A tyrosine on a beta strand, flanked by small residues and with a helical glutamate nearby, was the landmark of this site on hydroxymethylbilane synthase from Zingiber officinale. The binder was a 92-residue miniprotein. All the structures and binding outcomes here came from computation, and none was measured.

Target sequence: MNMLYAMHLPVNQANYIASLNHDDTRLAVACERAFLETLDGSCRTPIAGYAHRNADGYCVLQCLVASPDGKRVLETSRRGLYALDDMVAMGQDAGKELLSKAGPGFFDW

Starting binder: EHDKDAELELELESKDGKTVVLRLAAGEDKNGKPVAFVSVEVDGRPMLHQFALPVSNDYFLNIIKRLLRMGGVDYLSSEVEAAIEKFRDALN

Backbone model:
């Protein structure tokens, strides 16, 4: 009988946890893509980015870029709020830092 | 000995208990020179974007170790390091 209220079923904790993990992943990918797009317009540049929620609930972004010959490596990291706007800004800021450190010729073959 | 079909897959555990999978596959850059296509996944989520690493690079293992450290793997056994170097040598 309570069909109008069927949507307030006892929540399957696995489904609830899976839903939260999916949203965390969506935000992490947004952070990583903001970093990637800020750093490089070429898909042949060796780039690594990993954003995740740490034990304290903050976003940690770890970044690495390598020159095409692999002989030079630049790394940086950021920590901040686990929220979309903050994470996009974090990715952009990390990308700007690595671009500045790379300088002219870093991505040349 | 050049093995253009070489591949390596290693399942590792991060310090946080997450599953980290390293995959190396033989490939070539735009000039036909041998590279390793590298992928690292942490609990199934990829952390690399089109990461190709020249196999002639003397820092090949060190770069792989830095990528794994990003994923939370701070230590590799000598057996794992040897497997990575064996893959590199097969292409080099």
């Amino acid at each position: 009988m309570n069909m109008l209220y069927a949507m307030h079923l006892p929540v399957n904790q696995a489904n609830y946890i899976a839903s939260l993990n999916h949203d965390d992943t969506r935000l992490a990918v947004a952070c990583e893509r903001a970093f990637l797009e800020t750093l490089d317009g070429s898909c042949r540049t060796p780039i690594a980015g990993y954003a995740h929620r740490n034990a304290d609930g903050y976003c940690v972004l770890q970044c690495l870029v390598a020159s095409p010959d692999g002989k030079r490596v630049l790394e940086t990291s950021r920590r901040g709020l686990y929220a979309l706007d903050d994470m996009v800004a974090m990715g952009q800021d990390a990308g700007k830092e690595l671009l500045s450190k790379a300088g002219p010729g870093f991505f040349d073959w | 000995e050049h093995d253009k079909d070489a591949e390596l897959e290693l399942e590792l555990e991060s310090k946080d208990g997450k599953t980290v999978v390293l995959r190396l596959a033989a490939g070539e850059d735009k000039n036909g020179k041998p590279v390793a296509f590298v992928s690292v996944e942490v609990d199934g989520r990829p952390m690399l974007h089109q990461f190709a690493l020249p196999v002639s690079n003397d820092y090949f293992l060190n770069i792989i170790k830095r990528l794994l450290r990003m994923g939370g793997v701070d230590y590799l056994s000598s057996e794992v390091e040897a497997a990575i170097e064996k893959f590199r040598d097969a292409l080099n």

At the start, binder Met47 and His49 made backbone hydrogen bonds to target Gly49 and Ile47, respectively, pairing with the strand that carries Tyr50. A binder helix lay over target Leu64 and Val73. Below, substituted residues are always the binder's and the residues they touch are the target's. Each mutant was compared with the parent, the best design up to that point.

R66Q replaced a helix arginine that lay against Val73 and formed a salt bridge with Glu75. Engineered into the parent, it loosened predicted binding. Gln66 touched Leu64 instead. Losing the charge pair may have mattered in this background, though one mutant could not show that it was essential.

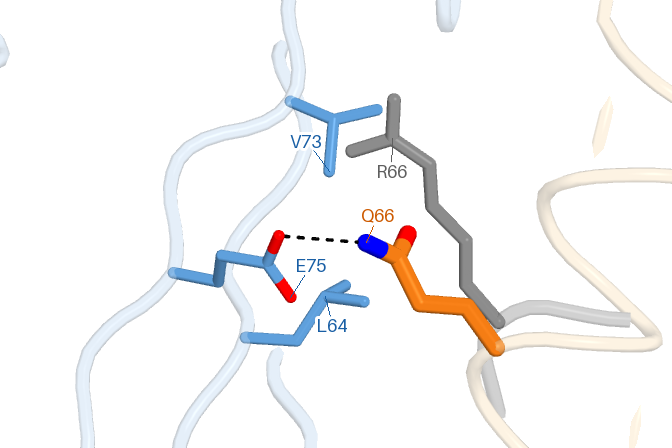
R66Q near target Leu64, Val73 and Glu75, with the old side chain gray, the new one orange and the target's residues blue. Dashes in these pictures mark polar contacts in a single prediction; a bond that most other predictions lack is treated as absent in the text.

K18L+V42N+F51V+R69I changed a lysine grazing Tyr50 and His52, a valine against Tyr50, a phenylalanine on Pro46, Ile47 and Leu64, and an arginine paired with Glu75. The set was predicted to make the binder less potent. Asn42 still met Tyr50, Val51 kept only Pro46, and Leu18 and Ile69 found no steady partner. The pose shifted and the backbone pairing was lost. Shrinking Phe51 was a plausible cause, but was not isolated.

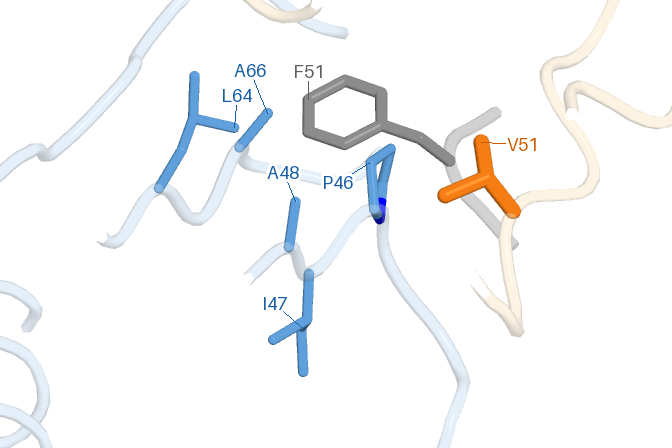
F51V with target Pro46, Ile47, Ala48, Leu64 and Ala66.

L48P altered a loop leucine resting on Ala48. The modelled association seemed to deteriorate. Pro48 reached Glu32, Leu36 and Gly49, but its neighbors Met47 and His49 lost their backbone bonds. Proline restricts the backbone, and in this loop its new contacts apparently did not make up for the lost pairing.

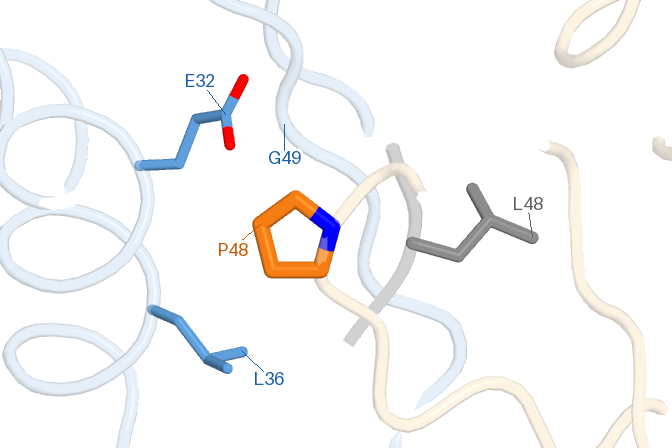
L48P with target Glu32, Leu36 and Gly49, the old binder laid onto the new pose.

Y59M exchanged a loop tyrosine that only brushed Lys71. It tightened predicted binding, and the mutant became the parent. Met59 lightly touched Gly70, Lys71 and Val73. A flexible chain may have suited this edge better than a ring, but such faint contacts explained little.

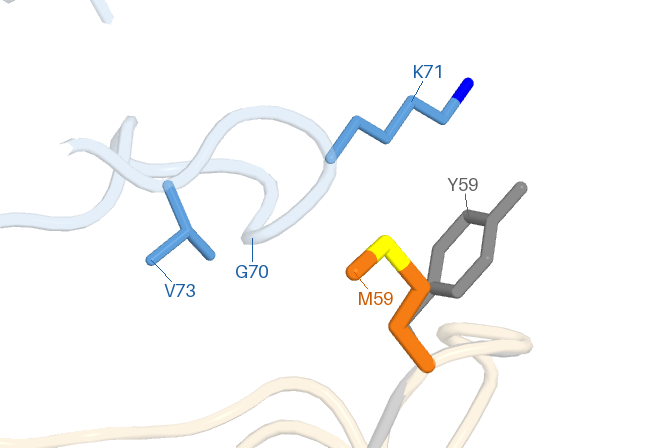
Y59M beside target Gly70, Lys71 and Val73.

K18E+A52F+P54S+M70S changed the lysine near Tyr50, an alanine grazing Pro46, a proline against Asp69, and a helix methionine seated on Ala48, Gln62, Cys63 and Leu64. The prediction was a far less potent binder, with no reliable pose from which to read contacts. Serine could hardly fill the methionine's space, though any of the substitutions may have contributed.

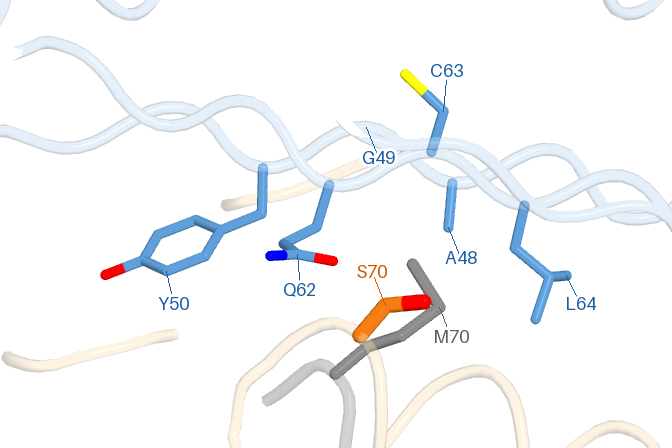
M70S with target Ala48, Gly49, Tyr50, Gln62, Cys63 and Leu64.

L48K put a positive charge in place of the leucine on Ala48. The computed association deteriorated sharply. Lys48 touched Glu32 and made a backbone bond to Gly49, but sat close to the target's positive Arg33, and binder Met47 and His49 lost their pairing. Repulsion probably added to the cost of rearranging the loop.

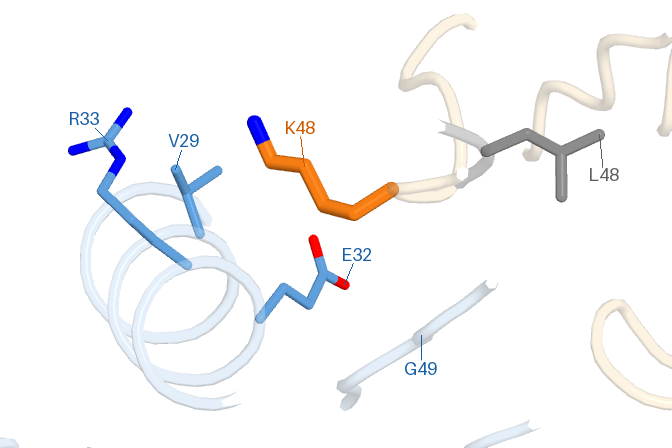
L48K with target Val29, Glu32, Arg33 and Gly49, the old binder laid onto the new pose.

R45F replaced a loop arginine that formed a salt bridge with Glu32, lay on Tyr50 and hydrogen bonded to the Ala51 backbone. In the parent, this loosened predicted binding. Phe45 packed against Thr25, Val29 and Tyr50, but a ring could supply neither polar interaction, which likely explained the loss.

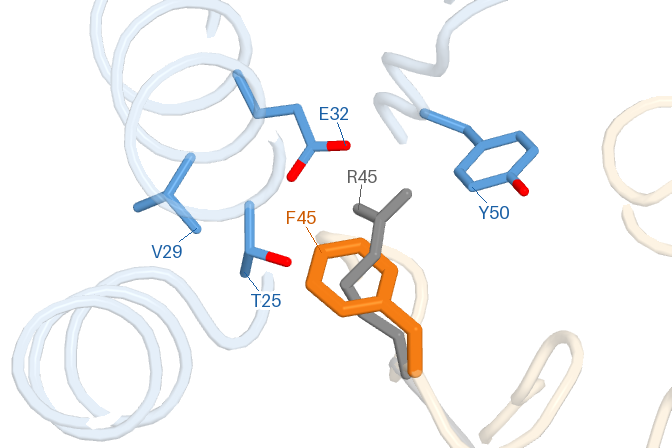
R45F with target Thr25, Val29, Glu32 and Tyr50, the old binder laid onto the new pose.

M47L swapped the methionine that touched Tyr50 and paired with Gly49. The model suggested about equal potency, so the parent stayed. Leu47 kept the same interactions, as one might expect of a similarly sized hydrophobic residue whose hydrogen bond came from the main chain.

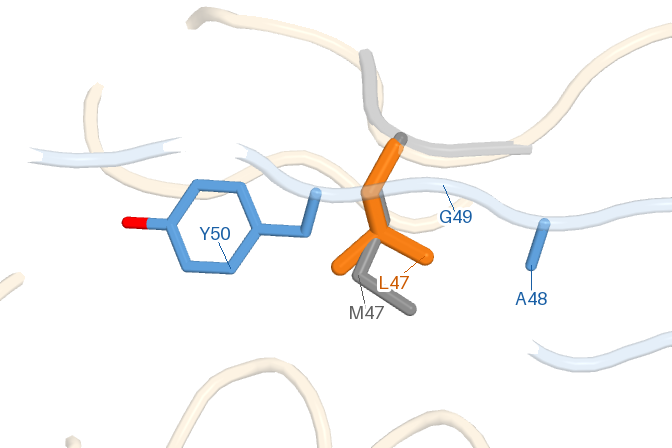
M47L beside target Ala48, Gly49 and Tyr50.

M70K changed only the methionine on Ala48, Gln62, Cys63 and Leu64. Association seemed to deteriorate greatly in the model. Lys70 kept Gln62 and Leu64 and gained a salt bridge with Glu75, but left Ala48 and Cys63, while the pose shifted and the backbone pairing broke. This largely nonpolar patch apparently needed filling more than Glu75 needed another partner.

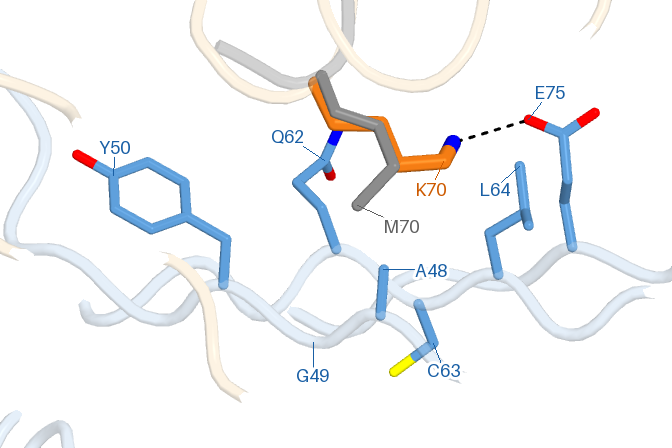
M70K with target Ala48, Gln62, Cys63, Leu64 and Glu75.

V42L+Q50W+F51A+M59L altered the valine on Tyr50, a glutamine grazing Pro46, the phenylalanine on Pro46, Ile47 and Leu64, and the methionine near Lys71. Together they loosened predicted binding. Leu42 kept Tyr50 and Leu59 met Lys71, but Trp50 had no steady partner and Ala51 reached only Pro46. The pose moved, and binder His49 lost its bond to Ile47. A smaller residue 51 again accompanied a loss, and again was not tested alone.

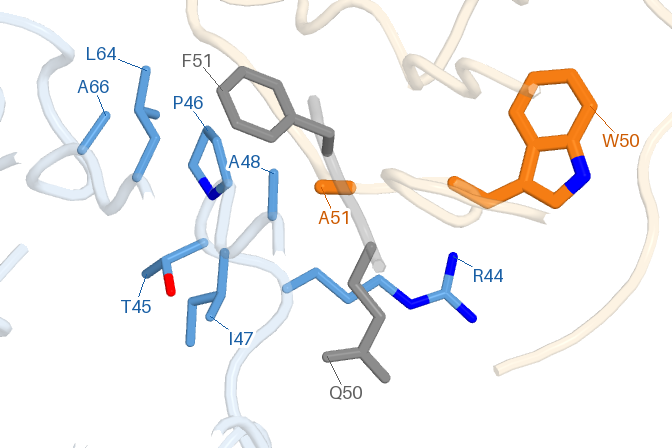
F51A and Q50W with target Arg44, Thr45, Pro46, Ile47, Ala48, Leu64 and Ala66.

R45M put a long, neutral chain in place of the arginine that held Glu32, Tyr50 and Ala51. The binder was predicted to be much less potent. Met45 touched only Thr25, so length without the guanidinium group seemed insufficient.

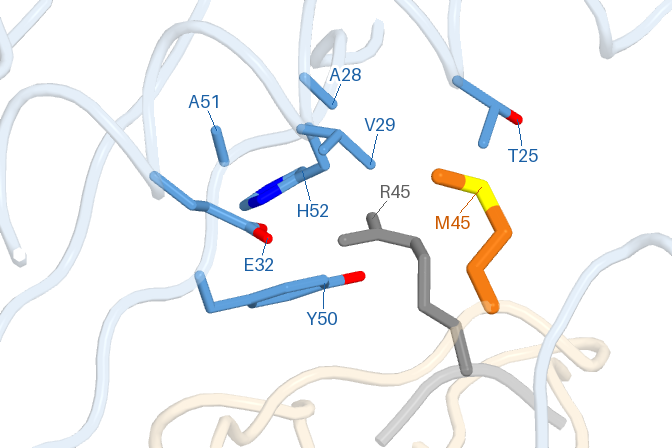
R45M with target Thr25, Glu32, Tyr50 and Ala51.

R45V gave the same arginine position a short, branched side chain. The modelled association fell off steeply. Val45 scarcely reached Thr25, the backbone pairing disappeared, and binder Asn57 lost its bond to Asp69. All three replacements gave up Glu32 and Ala51, and phenylalanine may have cost least because it alone kept Tyr50.

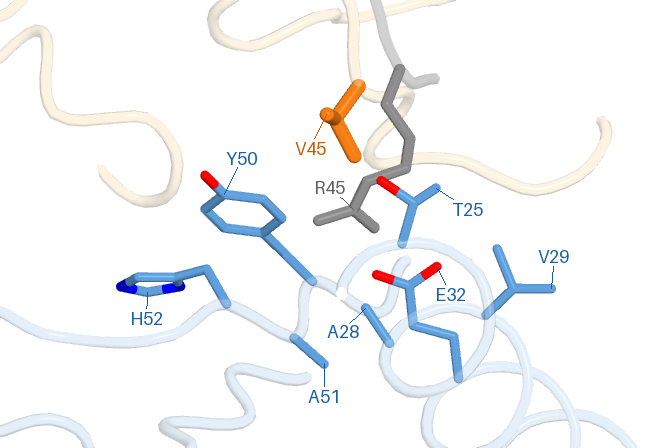
R45V with target Thr25, Glu32, Tyr50 and Ala51.

L48Y enlarged the leucine on Ala48. Built into the parent, it weakened predicted binding. Tyr48 still touched Ala48, but binder His49 lost Leu36 and its backbone bond to Ile47. Like proline and lysine, the ring seemed to unsettle the neighboring pairing without enough in return.

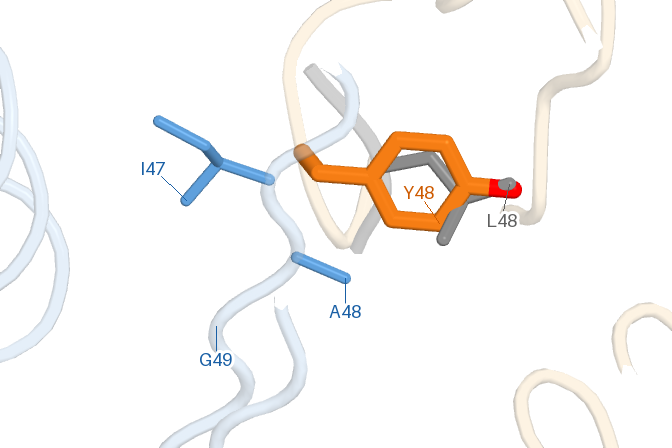
L48Y beside target Ile47, Ala48 and Gly49.

N57S shortened a loop asparagine that touched Gly70 and hydrogen bonded to the backbones of Asp69 and Gly70. It was predicted to make the binder more potent, and was carried forward alongside Y59M. Ser57 kept only the Gly70 interactions, while binder Met70 gained Gly49. A small polar group may have fitted this turn more closely, although the contacts did not clearly account for the gain.

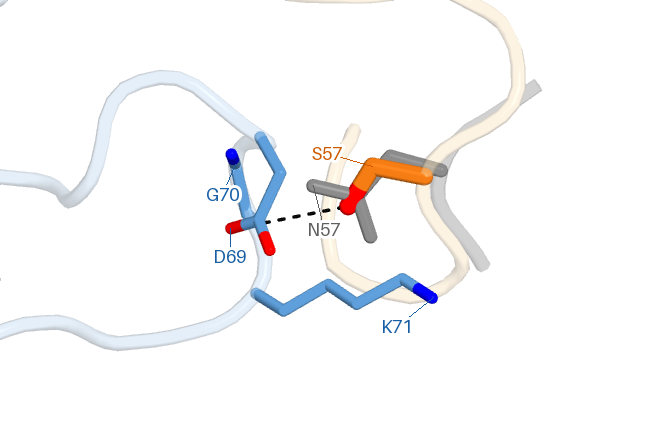
N57S beside target Asp69, Gly70 and Lys71.

K18E+M47Q+H49L+R66Y changed the lysine near Tyr50, the methionine on Tyr50 and Gly49, a histidine now resting on Cys43, and the arginine on Leu64, Val73 and Glu75. Predicted association deteriorated severely, and no trustworthy pose emerged. K18E was shared with the earlier mutant that lacked a pose, but the cause could not be assigned.

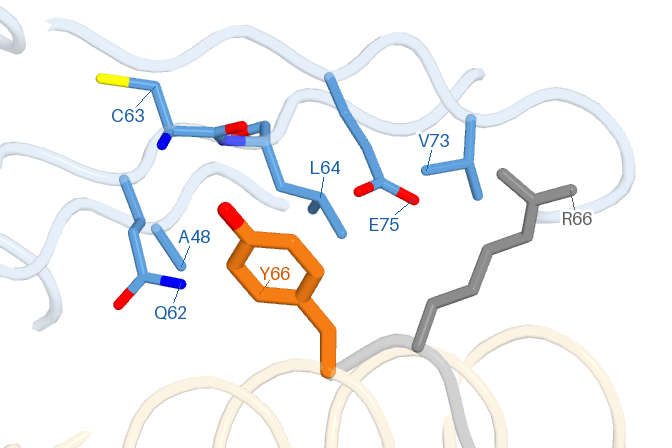
R66Y with target Ala48, Gln62, Cys63, Leu64, Val73 and Glu75.

K33R+L48P+H49R+A52P changed a lysine with no steady partner, the leucine on Ala48, the histidine on Cys43 and the alanine grazing Pro46. The combination tightened predicted binding and became the parent. Arg33 brushed Pro68 and Asp69, Pro48 lay on Glu32 and Leu36, Arg49 touched Leu36 and bonded to the Ser42 backbone, and Pro52 settled against Arg44, Thr45 and Pro46. Binder Phe51 gained Ala48 and Ala66, while binder Met47 lost its backbone bond and binder Leu67 left Leu64. Since L48P alone had hurt an earlier parent, the added contacts may have compensated for the pairing here, with no single substitution earning the credit.

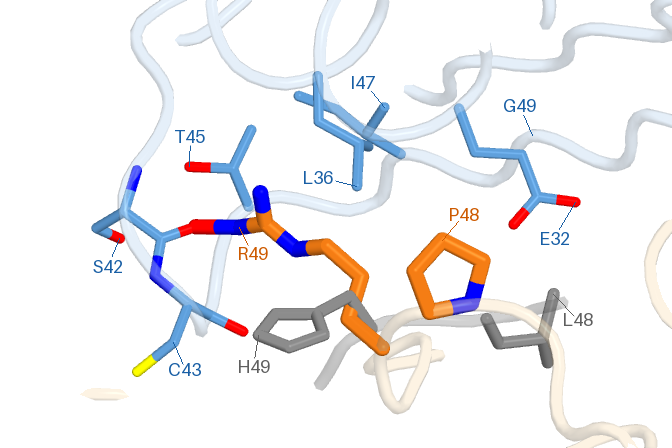
H49R and L48P with target Glu32, Leu36, Ser42, Cys43, Thr45, Ile47 and Gly49.

R33Y replaced the binder arginine that brushed Pro68 and Asp69. Predicted potency was about equal, and the parent was kept. Tyr33 had no steady partner, and binder Asp29 lost contact with Trp109. This peripheral position probably contributed little.

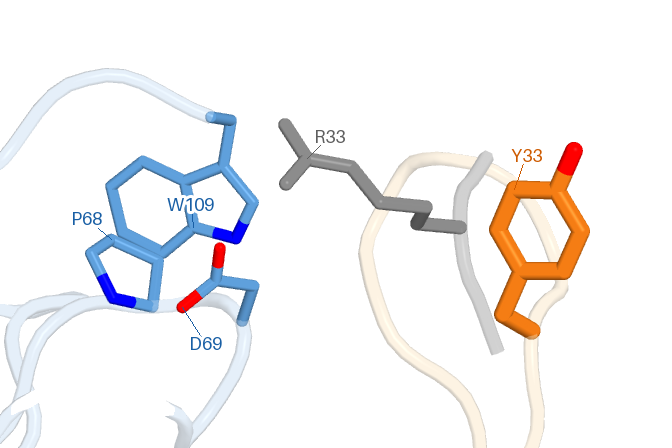
R33Y near target Pro68, Asp69 and Trp109.

R66S shortened the arginine that lay on Leu64 and Val73 and paired with Glu75. The modelled association seemed to hold, and the parent stayed. Ser66 only grazed Leu64 and Glu75, so the salt bridge looked dispensable here. The contacts did not explain the contrast with R66Q, although the parents differed.

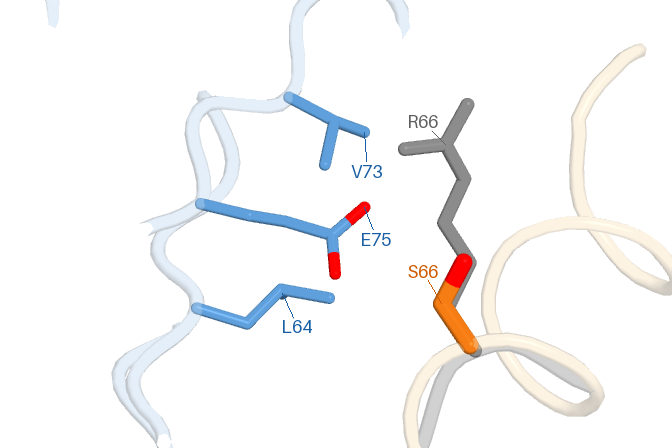
R66S near target Leu64, Val73 and Glu75.

The best design overall combined Y59M, N57S and K33R+L48P+H49R+A52P. It was predicted to bind far better than the starting binder, with a confidently modelled interface.

Final binder: EHDKDAELELELESKDGKTVVLRLAAGEDKNGRPVAFVSVEVDGRPMPRQFPLPVSSDMFLNIIKRLLRMGGVDYLSSEVEAAIEKFRDALN

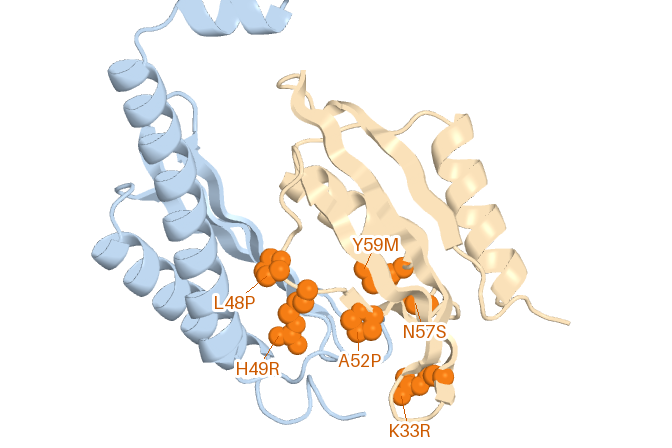
The whole final complex, with the target pale blue, the binder pale orange and side chains that differ from the start as orange spheres.

For this target, the predictions most clearly favored arginine at binder position 45, engaging Glu32, Tyr50 and the Ala51 backbone, and methionine at 70, filling the patch around Ala48 and Leu64. They were also consistent with a large hydrophobic residue at 51 over Pro46, Ile47 and Leu64, though that evidence came only from combinations. Methionine or leucine served at 47 against Tyr50. Along the target's Asp69 to Val73 stretch, serine was favored at 57 and methionine at 59. Pro48, Arg49 and Pro52 were favored within one set, covering Leu36 and the loop from Ser42 to Pro46, while positions 33 and 66 tolerated change in the final background.

The predictions argued against nonpolar residues at 45, lysine at 48 or 70, and disturbing the backbone pairing with target Ile47 and Gly49 without enough new contact to replace it.